# Reading a nanobody interface on a Rieske protein

The target, a Rieske (2Fe-2S) protein from Litorimonas, possibly one domain of it: MGQSFIKAVAFDDLVDRKSACMKLNDWPVLLIYSNEKVFALMNMCSHQNSELEGGRIRRGTIMCPLHGARFKLENGENIGGQYPPVKTFNSRIEDGWVEVEIPDEAYVAEIASASGF

The starting binder, a 114-residue nanobody: DVQLQESGGGLVQAGGSLRLSCAASGSINSMDYLGWWRQAPGKEREFVARILNGVDILLADSVKGRFTISIDSAENTLALQMNRLKPEDTAVYYCFALGIRYYWGQGTQVTVSS

In silico complex, binder last:
């Protein structure tokens, strides 16, 4: 499966807002500006697939608003290991824009998985 | 696309051992996160063990000292060695991988009788 960088948001806009969410090739993406770095995560908590948008950012983690599960911004891993990691994406700054590396195949929401979460 | 298939489950007496394998249709070494979860009847799926980036191992407290997770690159499999099994280990065990997508296996039943 190939991947391509897609223009997401102006860098200055992200710096001002601290976060932005969008769909890129139907993938639900959450961009976060923290500690002078851009992080790109799937906007879907691995616990019950709720959105991560609006989650509290603290010490390199984002806290899921629904149940408080914390995920590392750098690699998406759940603090404590109880839940699967959140998918992350590579990002870059190109000509004043944040670009995100997104799979060439469009995202398809998985039908209710037997995840048991 | 990657598919995961577990094998090695079955019925075993308490104190016994089983080795689970998870075969992948794509390269298992391309996955950043590989792990095992399990689900007992009427309960939520719970974490058992994972390998991060091929080297960083974490085990649930309930299985530390009894279970070992490993990758067999030659066989392209993720393994879970389960020793000193207890009835509380009875569950369906699921293989999980994260690469470009989330991948779950279909599960293999482990039943530990007293």
């Amino acid at each position: 499966m190939g991947q391509s960088f897609i223009k997401a948001v102006a860098f200055d806009d992200l710096v001002d807002r601290k976060s932005a969410c969008m769909k890129l090739n139907d993938w639900p993406v959450l961009l976060i500006y923290s500690n002078e770095k851009v992080f790109a995560l799937m906007n879907m908590c691995s616990h019950q697939n709720s959105e991560l948008e609006g989650g509290r950012i603290r010490r390199g983690t984002i806290m899921c608003p629904l149940h408080g599960a914390r995920f590392k911004l750098e690699n998406g891993e759940n603090i404590g290991g109880q839940y699967p990691p959140v998918k992350t994406f590579n990002s870059r700054i190109e000509d004043g824009w944040v670009e995100v590396e997104i799979p060439d195949e469009a995202y398809v929401a998985e039908i209710a998985s037997a995840s048991g979460f | 696309d990657v598919q995961l298939q577990e094998s090695g489950g079955g019925l075993v007496q308490a104190g016994g051992s089983l080795r689970l394998s998870c075969a992948a249709s794509g390269s298992i070494n391309s996955m950043d996160y590989l792990g095992w979860w399990r689900q007992a009847p009427g309960k939520e799926r719970e974490f058992v063990a994972r390998i991060l980036n091929g080297v960083d191992i974490l085990l649930a407290d309930s299985v530390k000292g009894r279970f070992t997770i490993s990758i067999d690159s030659a066989e392209n499999t993720l393994a879970l060695q389960m020793n000193r099994l207890k009835p509380e280990d009875t569950a369906v065990y699921y293989c999980f991988a994260l690469g470009i997508r989330y991948y779950w296996g279909q599960g293999t039943q482990v039943t530990v009788s007293s």

Numbering runs sequentially along each chain, not by an antibody scheme. All structures and binding outcomes here were computed, with no experimental measurement behind them.

The site centred on the target's loop from G81 to K87. The binder's Y33, W37, F96, L98 and W104 gathered around target P84 and P85, while its Y102 hydrogen-bonded to the backbone of target P85 and K87. Binder R50 and R101 formed salt bridges with target E77 and E105, respectively.

Each variant was built on the template, the best design so far, and compared with it. All changes were to the binder.

## 1. D32->K, L98->F, I100->V, R101->Y

Basically, these changes pushed predicted binding nowhere, and the template stayed. In a shifted pose, Y101 gave up the salt bridge but lay against target Y107, V108, I111 and A112. V100 moved to target W27 and Y107, while K32 and F98 met target P85. Binder R45 lost its hydrogen bond to target S115, so gains and losses may have cancelled.

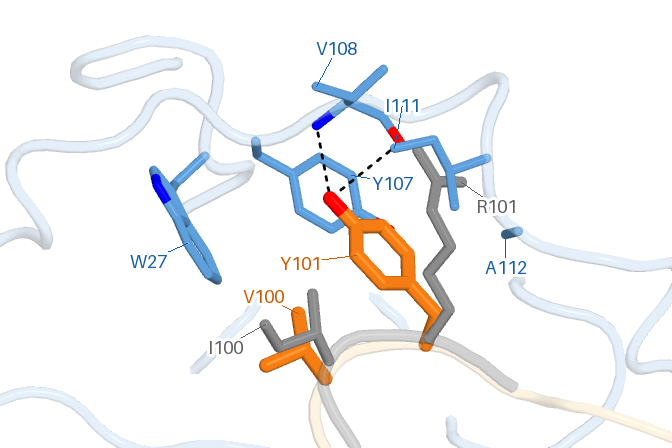
R101->Y and I100->V near target W27, Y107 and I111, with the old binder laid onto the new pose (old side chains gray, new orange, target blue). Each close-up shows one of several predicted models, with close polar atoms joined by dashes; a bond that most other predictions lack is treated as absent in the text.

## 2. L98->I, Y102->F

Modelling placed this pair far below the template, with no reliable pose. Both positions lie in CDR3. Phenylalanine lacks the hydroxyl that Y102 could offer the target backbone, and isoleucine branches earlier than the leucine that had rested on target P85 and K87. Either could have mattered.

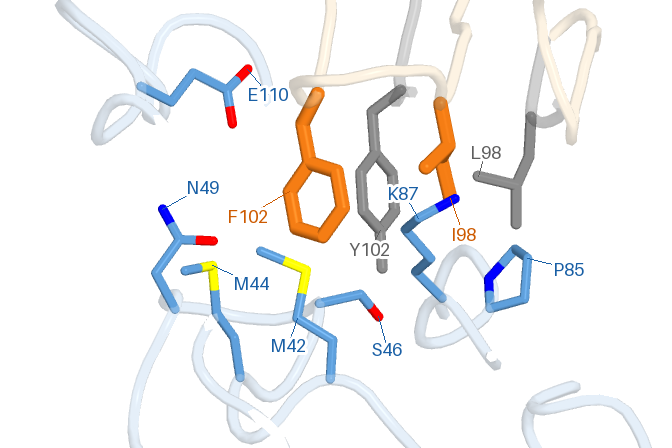
Y102->F and L98->I near target M44, P85 and K87.

## 3. L52->E, G99->D, I100->M, Y102->Q

For this variant, the interface was predicted to bind far worse, and the binder could not be placed with confidence. E52 added an acid where leucine had grazed target E77, inviting repulsion. Q102 also removed the tyrosine that had bonded to the target backbone.

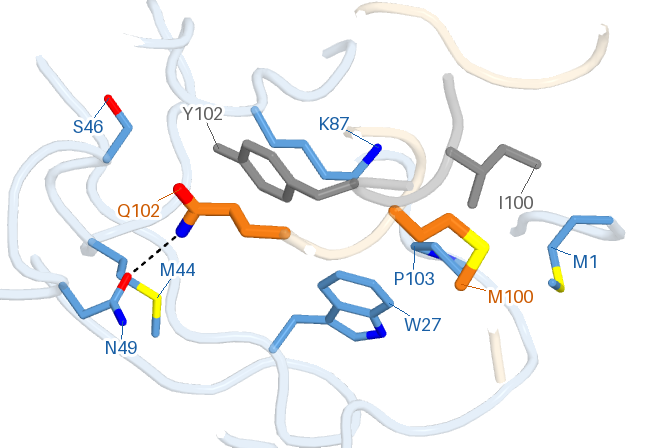
I100->M and Y102->Q near target M1, K87 and P103.

## 4. F96->A, R101->Y

With these changes, the modelled complex seemed far more loosely bound and had no settled arrangement. Y101 had been tolerated in variant 1, so suspicion fell on A96, whose methyl group could hardly cover target P84 and P85 as the ring had.

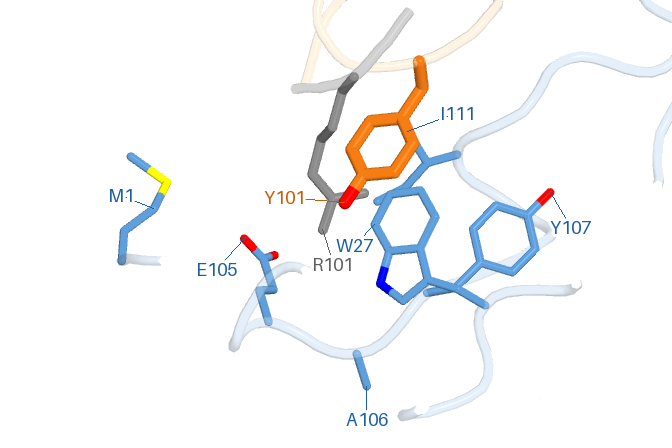
R101->Y near target W27, E105 and Y107.

## 5. Y33->F, L98->V

Here is what this pair did: it sharply lowered predicted affinity and left the pose uncertain. Both original residues had touched target P85. Losing a hydroxyl in CDR1 and a carbon in CDR3 looked conservative, but may have spoiled the fit around that proline.

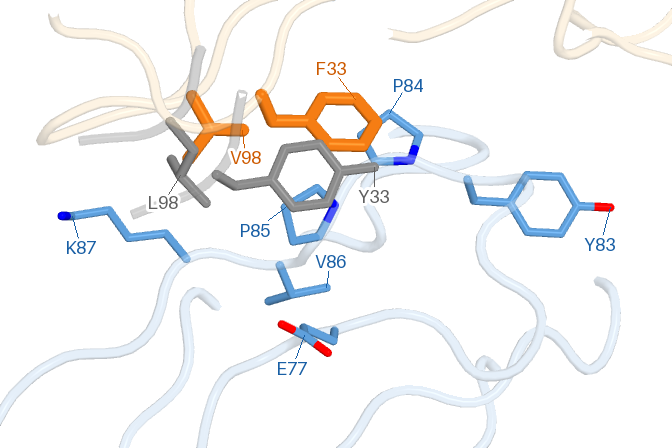
Y33->F and L98->V near target E77, P85 and K87.

## 6. L98->Q, R101->L

This variant lost much of its predicted affinity, and no dependable pose emerged. Glutamine put a polar amide where leucine had covered target P85, while L101 could not pair with target E105. Both were plausible costs.

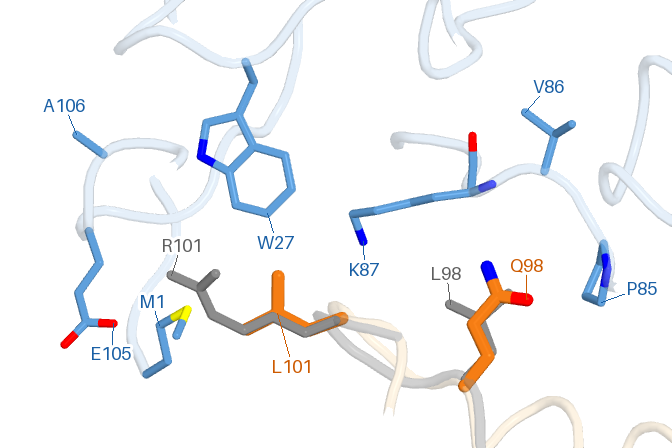
L98->Q and R101->L near target P85 and E105, with the variant laid onto the earlier pose.

## 7. Y33->S, L52->E, L98->V, G99->N

Basically, these changes pushed predicted binding far downward, leaving the binder's placement unresolved. S33 and V98 both shrank the surface available to target P85, and E52 again risked repelling target E77.

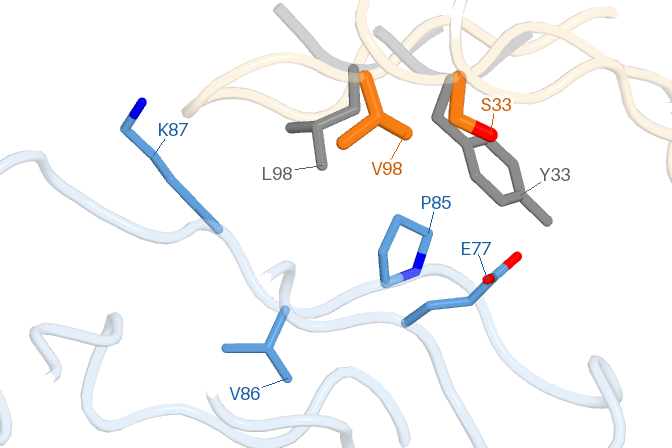
L98->V and Y33->S near target E77, P85 and K87, with the variant laid onto the earlier pose.

## 8. Y33->V, L98->K, I100->L, R101->S

Modelling put this set well below the template, without a trustworthy pose. K98 brought positive charge to a position beside target K87, V33 removed a ring from target P85, and S101 gave up the salt bridge. Their effects could not be separated.

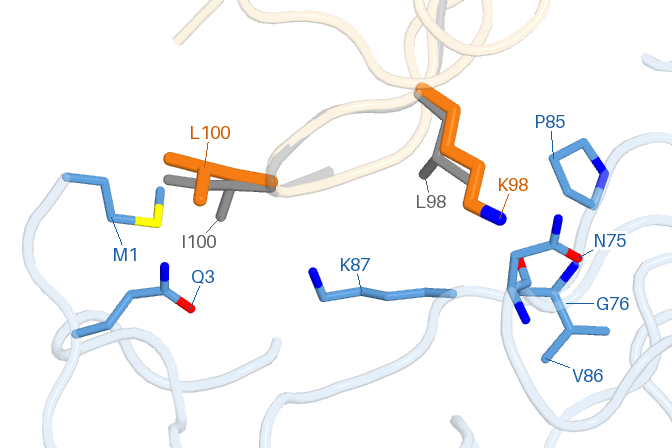
I100->L and L98->K near target M1, P85 and K87, with the variant laid onto the earlier pose.

## 9. R50->Y, R101->M

For this variant, predicted binding was far worse, and no clear docking geometry appeared. The changes removed the arginines that had paired with target E77 and E105, perhaps too much to surrender at once with nothing to compensate.

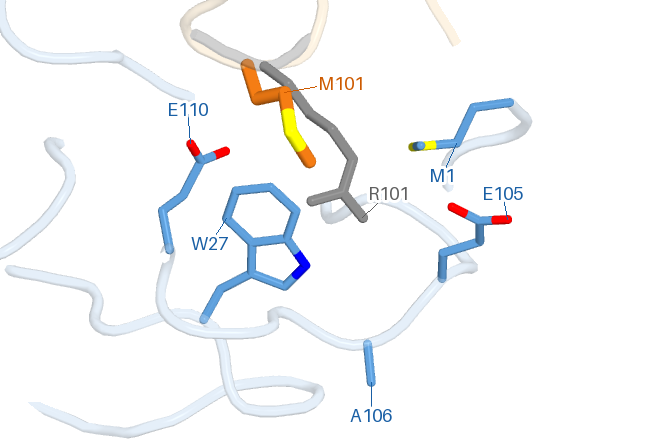
R101->M near target W27, E105 and E110, with the variant laid onto the earlier pose.

## 10. L58->D, R101->G

With this pair, the modelled complex seemed more loosely bound. D58 lost leucine's faint contact with target G80 and G81, and G101 merely brushed target I111 in place of a salt bridge. Binder R45 and Y102 also lost hydrogen bonds, suggesting that the loosening had spread.

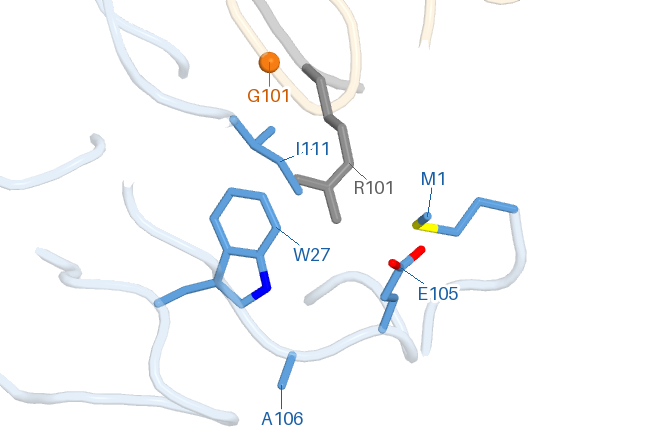
R101->G near target W27, E105 and I111.

## 11. L52->I, L98->W, I100->V, Y102->S

These changes lowered predicted affinity, and the binder docked differently. S102 bonded to target H47 and N49 instead of P85 and K87, V100 moved to target M42, and I52 made no lasting contact. W98 still covered target P85, but the new arrangement apparently did not repay the lost anchoring.

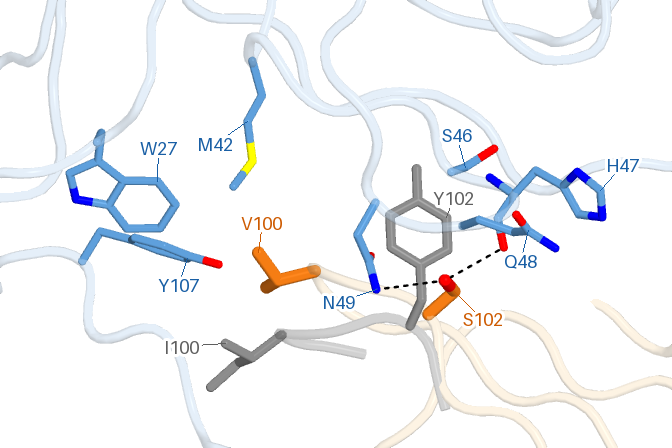
Y102->S and I100->V near target M42, H47 and N49, with the old binder laid onto the new pose.

## 12. R50->N, L52->Y, G99->L, Y102->F

This variant suffered a large loss of predicted affinity and gave no credible pose. N50 removed the salt bridge to target E77, and L99 added bulk near target K87. As in variant 2, position 102 lost its hydroxyl, though again not in isolation.

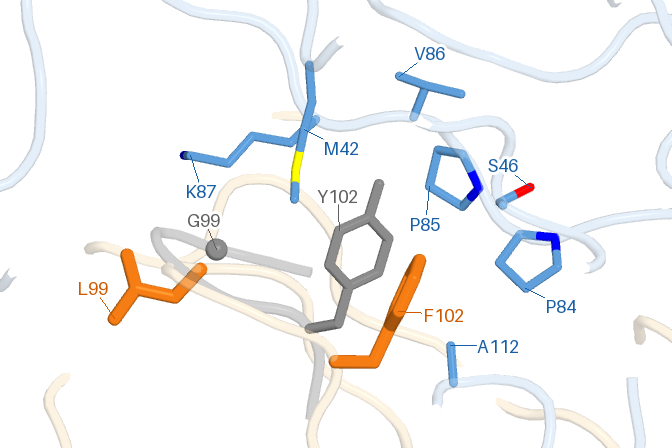
Y102->F and G99->L near target P84, P85 and K87.

## 13. Y33->W, F96->M

Basically, this pair pushed predicted binding upward, and the variant became the template. W33 kept the contact with target P85 and also hydrogen-bonded to target E77, as an indole NH can. Flexible M96 still covered both prolines.

The pose shifted, letting binder D32 form a salt bridge with target K87. Binder I100 now lay against target W27, P103 and E105, and binder R101 against target E110. Neither change could claim the gain alone.

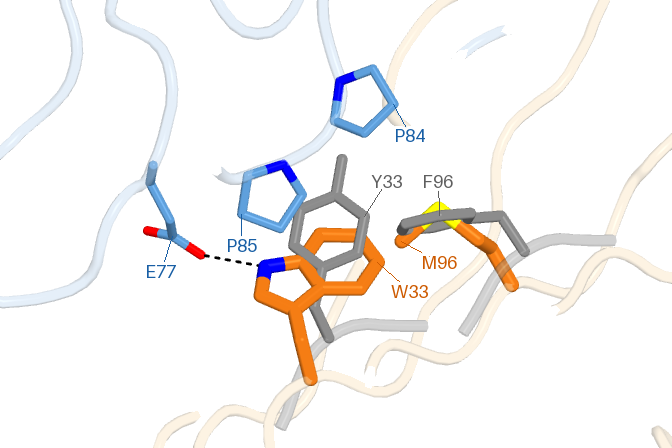
Y33->W and F96->M near target E77, P84 and P85.

## 14. I100->W, R101->Y

Modelling placed this variant level with the template, so it was not kept. W100 spread across target M1, Q3, W27, K87, F89 and P103. Y101 lay along target W27, Y107, I111 and A112 and bonded to the V108 backbone. Binder F47 and Y94 lost contacts, but the contacts did not clearly explain the lack of gain.

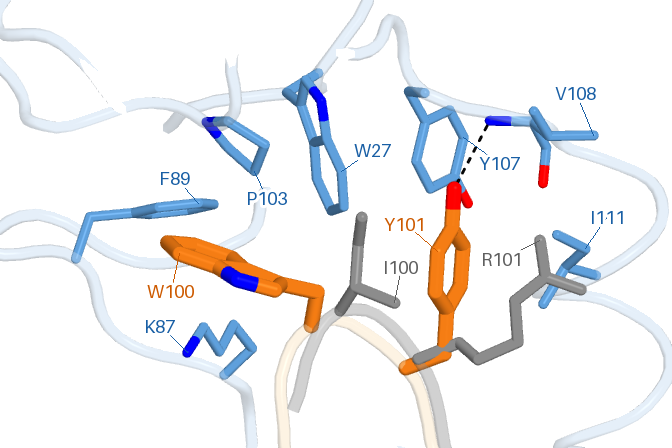
I100->W and R101->Y near target W27, F89, P103 and Y107.

## 15. R101->Y, Y102->W

For this variant, the interface was predicted to bind about the same, and the template stood. Y101 occupied the same patch as before. W102 reached target M42 and M44 and kept the hydrogen bond to the P85 backbone, suggesting that another aromatic donor could serve here. Losing the salt bridge from binder D32 may have offset the extra packing.

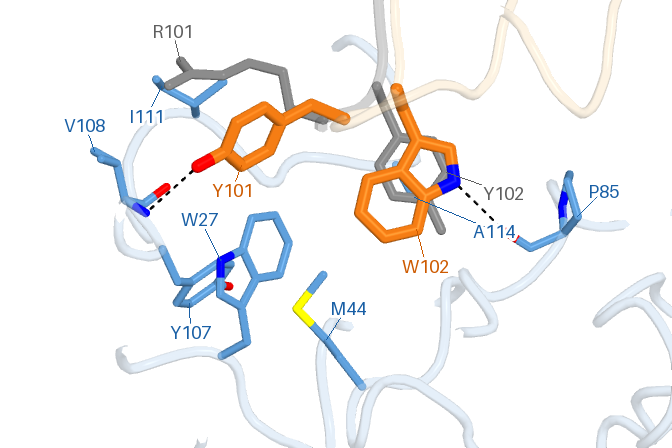
Y102->W and R101->Y near target M44, P85 and Y107.

## 16. R50->Y, I100->W

With these changes, the modelled complex seemed more tightly bound, and both were carried forward. W100 again covered the surface around target W27 and F89. Y50 traded the salt bridge for packing against target P85, while binder W33 switched its hydrogen bond from target E77 to the N75 backbone. Each change had appeared earlier without a gain, so their value probably depended on the surrounding residues.

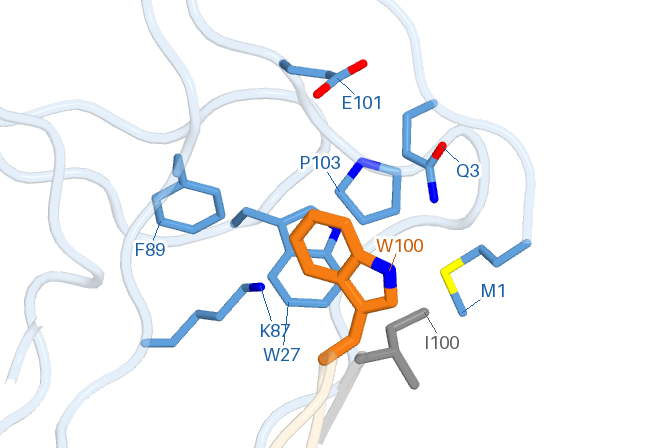
I100->W near target M1, W27, K87, F89 and P103.

## 17. N29->D, Y50->M, M96->F, R101->Y

This set raised predicted affinity and became the template. Y101 gave up a salt bridge that arginine had formed with target E110, kept the bond to the V108 backbone, and added packing against target W27, Y107, I111 and A112. The restored F96 regained target P84, which M96 had lost in variant 16. M50 stayed on target P85, and D29 made no persistent contact. The gain belonged to the combination.

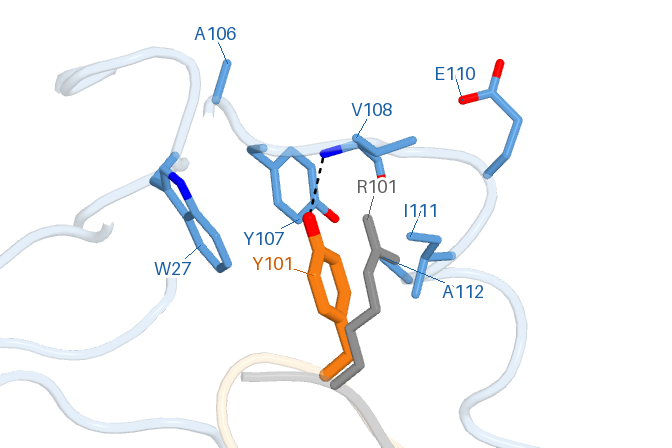
R101->Y near target W27, Y107, V108, I111 and A112.

## The resulting design

Variant 17 was the best overall, with a confidently modelled interface and predicted binding far better than the start. Its net changes were N29->D, Y33->W, R50->M, I100->W and R101->Y.

Its sequence: DVQLQESGGGLVQAGGSLRLSCAASGSIDSMDWLGWWRQAPGKEREFVAMILNGVDILLADSVKGRFTISIDSAENTLALQMNRLKPEDTAVYYCFALGWYYYWGQGTQVTVSS

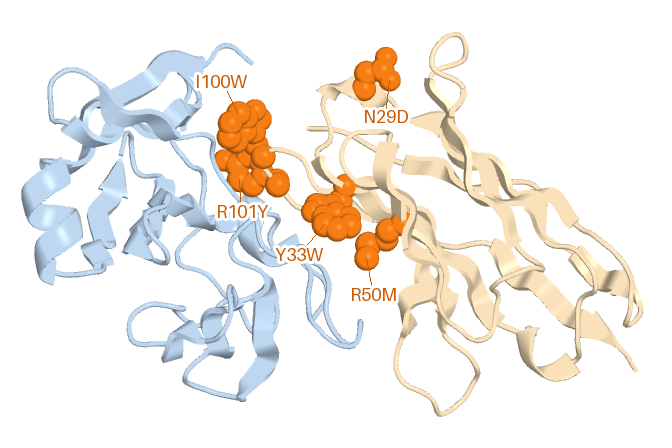
The whole final complex, with the target pale blue, the binder pale orange and side chains that differ from the start as orange spheres.

## What the target wants

The predictions favored a nonpolar enclosure for target P84 and P85, built from binder W33, W37, M50, L98 and phenylalanine or methionine at 96. They also favored an aromatic hydrogen-bond donor at binder position 102, facing the P85 backbone. At the edges, binder D32 paired with target K87, and framework R45 and W104 covered target F117.

Binder W100 and Y101 suited the hydrophobic surface around target W27, although they accompanied gains only in certain combinations. The original arginine salt bridges proved replaceable when packing took their place.

The predictions disfavored variants with small residues at binder positions 33 or 96, beta-branched or polar residues at 98, an acid at 52, a replacement for G99, or phenylalanine, glutamine or serine at 102. All were tested alongside other changes, so these cautions remain inferences.